The starting design is a nanobody that sits against a plasmid stabilization system protein from unclassified Bacteroidales, touching it with all three CDR loops and some framework. All structures and binding outcomes here are computed, not measured.

Target: MVVNWTDDSKRALRAISSYYHHVAGRETANKLVADIRRSVQRLERSPRMAPIDLLLEGLPERYRSLVVKKNFKVIYYIDEQEDCVYIIYVWDFRQDPKKLIGILNDWE

Starting design: QLQLVESGGGLVQAGGSMRLSCAASGTLNPFQKGWHRQAPGKQRELVAKILANNPDYDDSVKGRFTISRDNTKNTVYLQMNSLKVEDTAVYYCAALVRHEGRKLYWGQGTQVTVSS

Numbering runs sequentially along each chain, without an antibody scheme. Binder H36, K49, A94, L96 and L104 gather around target W107. Binder L51 rests on the helix bearing target I101, L104 and N105, while binder R98 and R102 form salt bridges with target D8.

What happens when the binder takes N54Y in CDR2 and R98I in CDR3?

Computed binding goes up, and this candidate becomes the working design, the base for further mutations. Y54 keeps the contact with target I101 and adds a hydrogen bond to the backbone of target L55. I98 gives up arginine's salt bridge and backbone bonds and lies against target I88 and L104, a nonpolar patch that plausibly suits it. Either mutation could account for the gain.

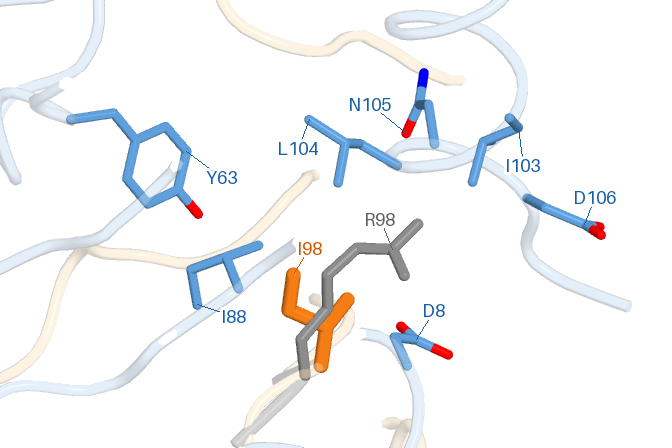
R98I beside target D8, I88 and L104, with the old side chain gray, the new one orange and target residues blue. These views use one predicted model apiece and draw its polar contacts as dashes; the description keeps to bonds found in a majority of the models.

How does F31Y in CDR1 fare together with R102K in CDR3?

The pair scores below the working design and is dropped. F31 has no steady contact at this stage, but R102 pairs with target D8 and hydrogen-bonds to the target backbone at I103, L104 and D106. Lysine keeps the charge yet probably cannot reproduce that network. With no reliable pose, the cause stays uncertain.

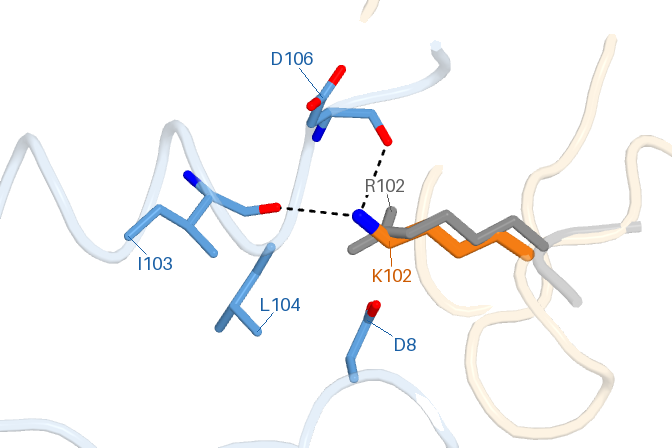
R102K with target D8, I103, L104 and D106.

What does L28M do in CDR1?

Computed binding stays about level, so leucine remains. Neither side chain holds a steady contact with the target, which may explain the indifference.

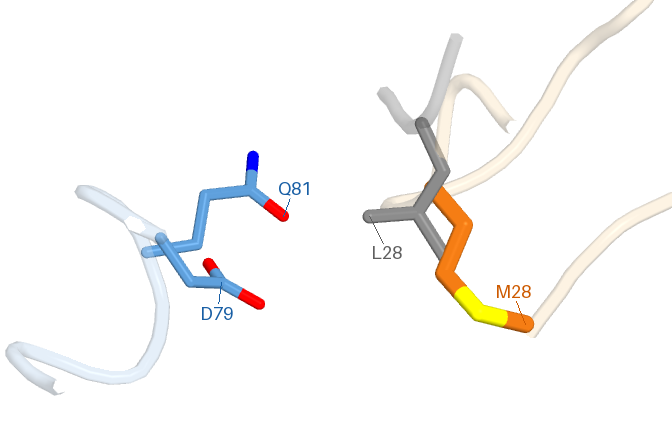
L28M near target D79 and Q81.

What follows from N29S in CDR1 combined with G101S in CDR3?

This candidate is predicted to bind better, and both serines are kept. Where the old residues had no steady contact, S29 grazes target Y77 and D79, and S101 grazes target D7. Elsewhere, binder P30 meets target Y63 and binder R69 gains a salt bridge with target E61, so the benefit may come from a shift in seating.

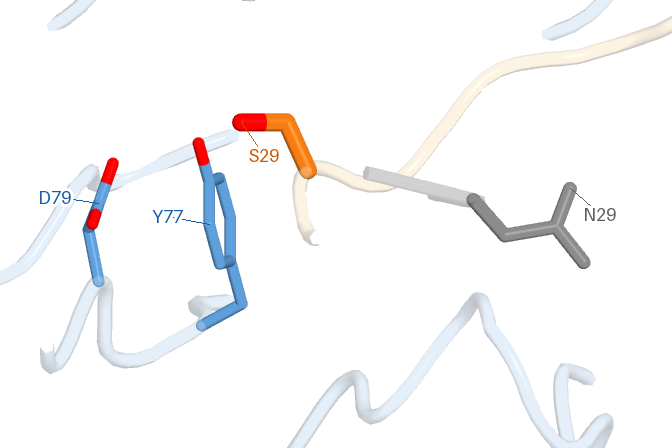
N29S near target Y77 and D79, with the old binder laid onto the new pose.

Where do F31R in CDR1 and K49Y in CDR2 leave the design?

It is far less likely to bind, by the model, and both are discarded. F31 only brushes target E61, whereas K49 lies along target N105 and W107 and hydrogen-bonds to the former's backbone. Losing lysine seems the likelier cause, but the mutations are not separated and no dependable pose emerges.

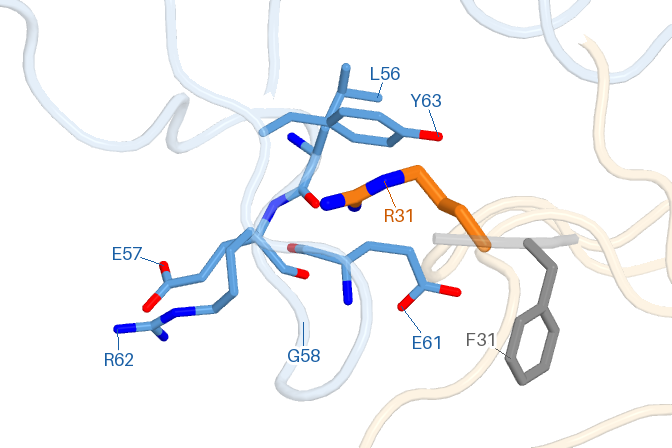
F31R near target E61 and Y63, with the variant laid onto the earlier design's pose.

What is the effect of S101I in CDR3?

Computed binding goes down, and serine stays. Either residue just skims target D7, so the local contacts do not explain the drop. CDR1 rearranges, however: binder P30 leaves target E61, Y63 and Y77, while binder F31 settles on target L59, Y63 and I88.

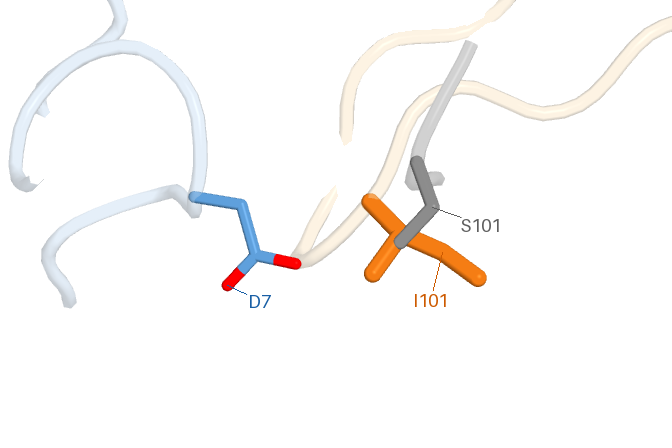
S101I beside target D7.

How does the binder respond to L51Q in CDR2?

It is predicted to bind far worse, so leucine is retained. L51 nestles against target I101, L104 and N105. Glutamine would put a polar amide on this largely hydrophobic helix face, probably without good hydrogen-bond partners, and the model cannot place the candidate with confidence.

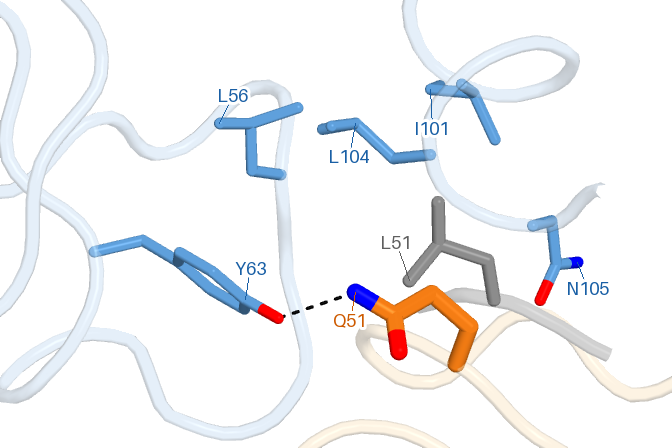
L51Q with target I101, L104 and N105.

What about P30Q in CDR1 alongside R102N in CDR3?

The candidate scores far below the working design and is set aside. It removes a rigid proline that rests on target E61, Y63 and Y77, along with the arginine that ties target D8 to the backbone around target L104. Either loss could matter, and no trustworthy pose shows what the replacements do.

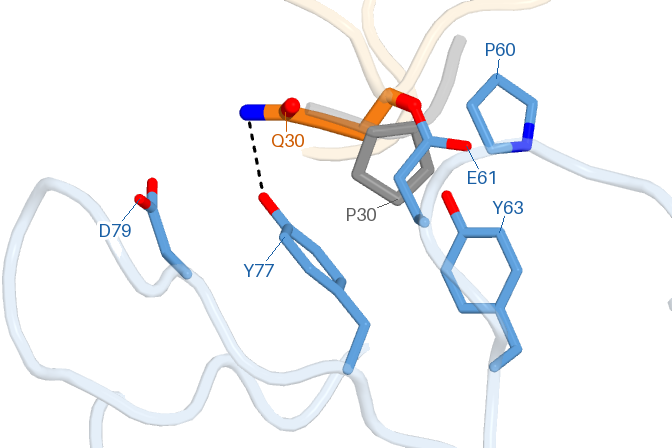
P30Q with target E61, Y63 and Y77.

And what does R102P do on its own?

Computed binding goes down sharply, and arginine stays. The pose is uncertain, but proline can supply neither the salt bridge to target D8 nor the hydrogen bonds to the target backbone, and it may distort CDR3. Along with the lysine and asparagine candidates, this suggests a need for arginine's charged, branching tip.

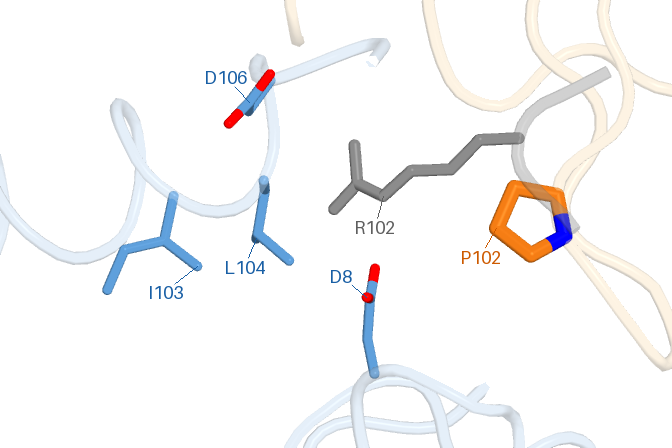
R102P with target D8, I103, L104 and D106.

What comes of shortening a CDR1 side chain with Q32S?

The binder is predicted to bind far better, and S32 joins the working design. Glutamine hydrogen-bonds to target Y63 and leans on target W107. Serine keeps touching that tryptophan and hydrogen-bonds to both it and target N105. Nearby, binder S29 bonds to target E61, and binder F31 meets target L59 and Y63 as binder P30 withdraws. The small hydroxyl side chain probably lets the loop fit more snugly.

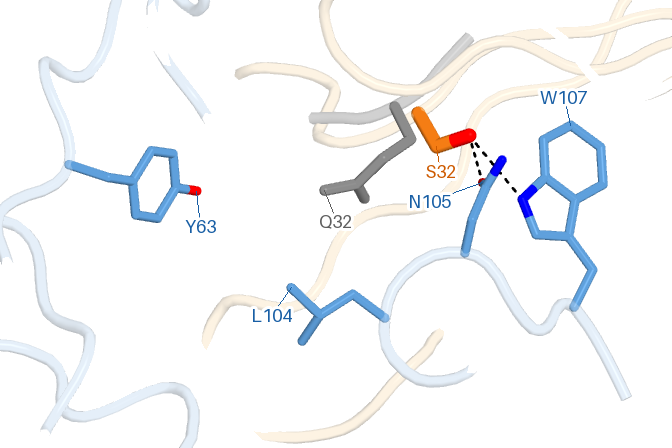
Q32S with target Y63, N105 and W107.

How does K33M, next along CDR1, compare?

It scores above the working design and is carried forward. Lysine and methionine both only graze target W107, so the gain may be indirect. In the binder framework, L46 now reaches target W107 and N71 reaches target L59, although binder S32 loses its packing against the tryptophan.

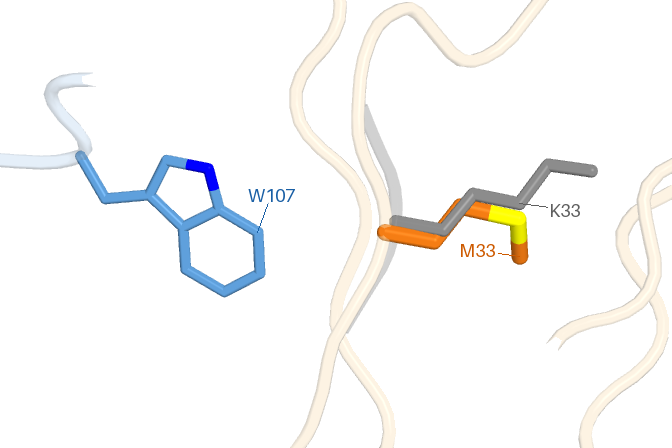
K33M beside target W107.

What if S101G returns glycine to CDR3?

Predicted binding is about unchanged, and serine remains. Contact with target D7 loosens, binder E100 loses its backbone hydrogen bond to that residue, and binder L46 slips off target W107. These contacts appear to be dispensable.

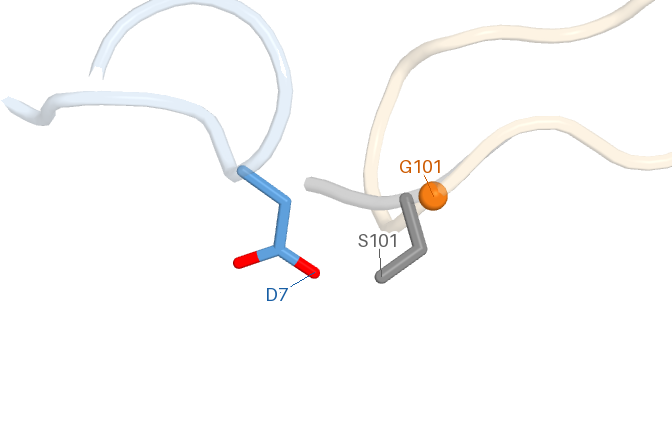
S101G beside target D7.

What does an aromatic ring do in CDR3, through I98Y?

The candidate is less likely to bind, by the model, so isoleucine stays. Tyrosine keeps the contact with target I88, adds contacts with target D8 and L104, and makes new hydrogen bonds. Yet binder S29 loses its bond to target E61, and binder L51 shifts off target L104. The larger ring may gain its contacts at the expense of the overall fit.

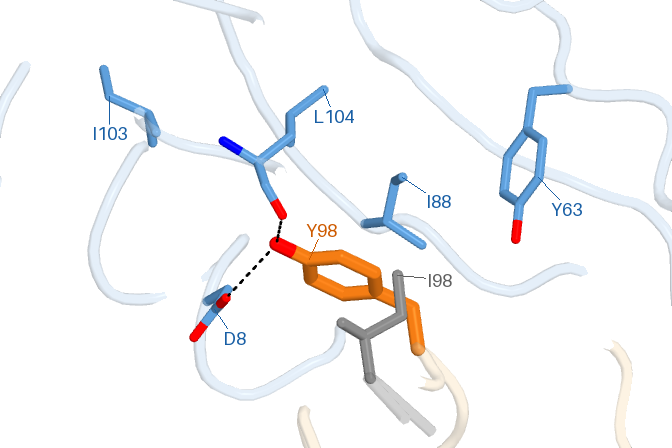
I98Y with target D8, I88 and L104.

How does G34D in CDR1 turn out?

Computed binding goes far down, and glycine is kept. Glycine scarcely touches target W107, while aspartate presses against it, and the tryptophan loses its hydrogen bond with binder S32 and its contact with binder L46. Crowding is a likely cause, perhaps compounded by burying a charge.

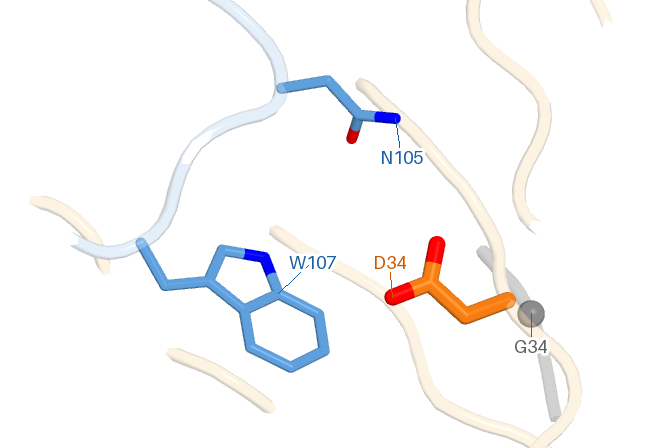
G34D with target N105 and W107.

What results from pairing S32H in CDR1 with K49I in CDR2?

This candidate is predicted to bind far worse and is not kept. S32 and K49 both hydrogen-bond to target N105 and engage target W107. Histidine is much bulkier than serine, and isoleucine's side chain cannot donate a hydrogen bond, so either could disrupt the site. No credible pose is available to check.

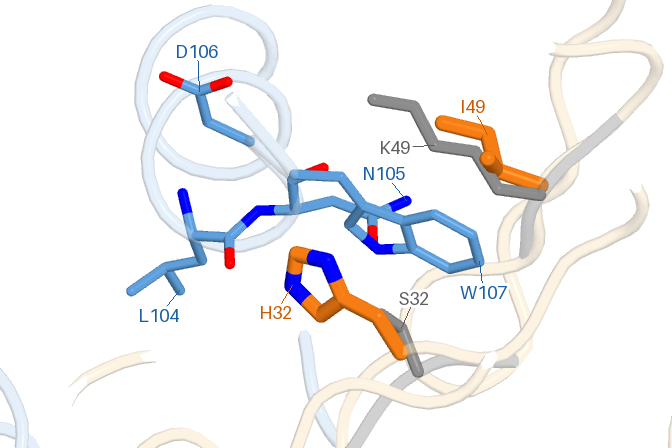
K49I and S32H near target N105 and W107, with the variant laid onto the earlier design's pose.

How do A52Y and N53D perform together in CDR2?

They score below the working design, and neither is adopted. Alanine touches target L56, whereas tyrosine also spreads over target L55, G58 and L59. N53 brushes target E57, but D53 has no steady contact. Repulsion between the acids might outweigh the extra packing, though the contacts alone do not explain the loss.

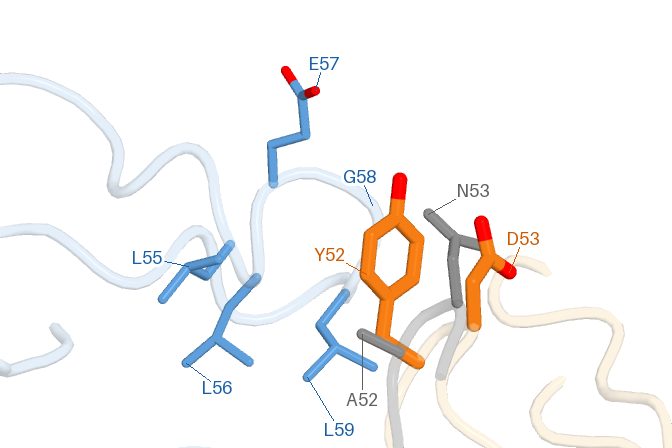
A52Y and N53D along the target loop from L55 to L59.

What happens with G34F in CDR1?

The model makes it far less likely to bind, and glycine again stays. Phenylalanine only skims target N105 and W107, while binder S32 loses its bond to the tryptophan and binder K49 loses both its backbone bond and its tryptophan contact. Since acidic and nonpolar replacements both fare badly, lack of room is the simplest reading.

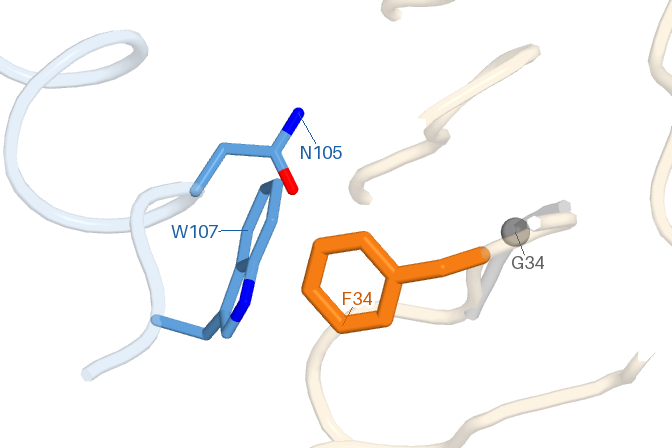
G34F with target N105 and W107.

What do P55A in CDR2 and S101P in CDR3 do together?

The candidate scores about even with the working design, which stays as it is. Binder position 55 has no steady contact either way. Proline at 101 leaves target D7, and binder E100 loses its backbone bond there, again suggesting that this edge contributes little.

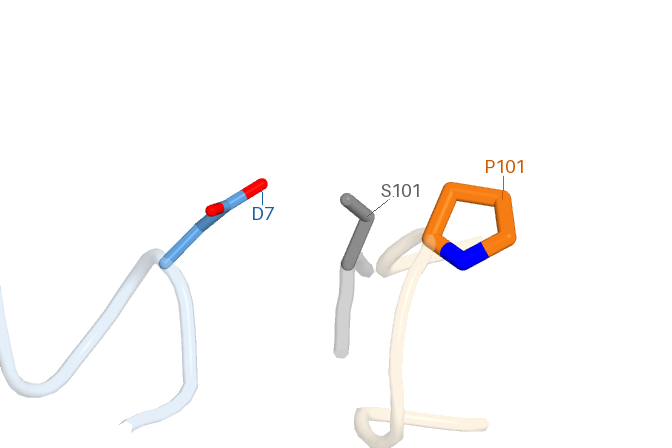
S101P beside target D7.

The best design overall carries N29S, Q32S, K33M, N54Y, R98I and G101S. It is predicted to bind far better than the start, with a confidently modelled interface.

Final design: QLQLVESGGGLVQAGGSMRLSCAASGTLSPFSMGWHRQAPGKQRELVAKILANYPDYDDSVKGRFTISRDNTKNTVYLQMNSLKVEDTAVYYCAALVIHESRKLYWGQGTQVTVSS

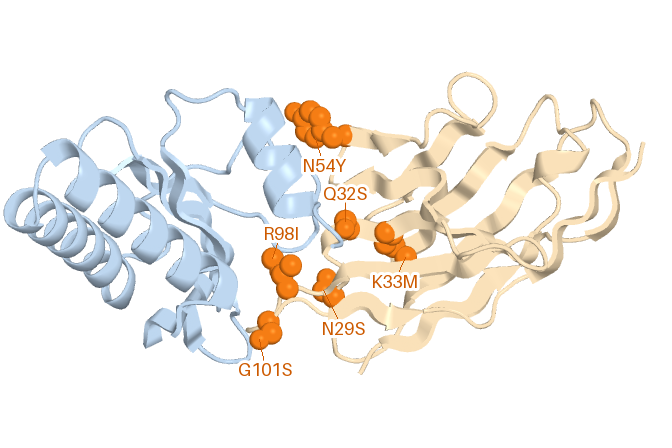
The whole final complex, with the target pale blue, the binder pale orange and side chains that differ from the start as orange spheres.

The predictions favor a binder that encloses target W107 and hydrogen-bonds to the stretch just before it. Binder H36, L46, A94, L96 and L104 surround the ring, supported by a small hydroxyl at 32, lysine at 49 and glycine at 34 to leave room. Methionine is preferred to lysine at binder position 33, and arginine at 102 links target D8 to the backbone of target I103, L104 and D106.

Hydrophobic and aromatic side chains carry much of the rest: binder F31, L51, Y54 and I98 cover the surface formed by target L55, L56, L59, Y63, I88, I101 and L104. Binder positions 28, 55 and 101 allow some variation, though isoleucine at 101 is disfavored. The predictions argue against replacing binder R102, putting a polar amide at 51, adding a side chain at 34 or placing a large ring at 98, even when the new residue makes more contacts.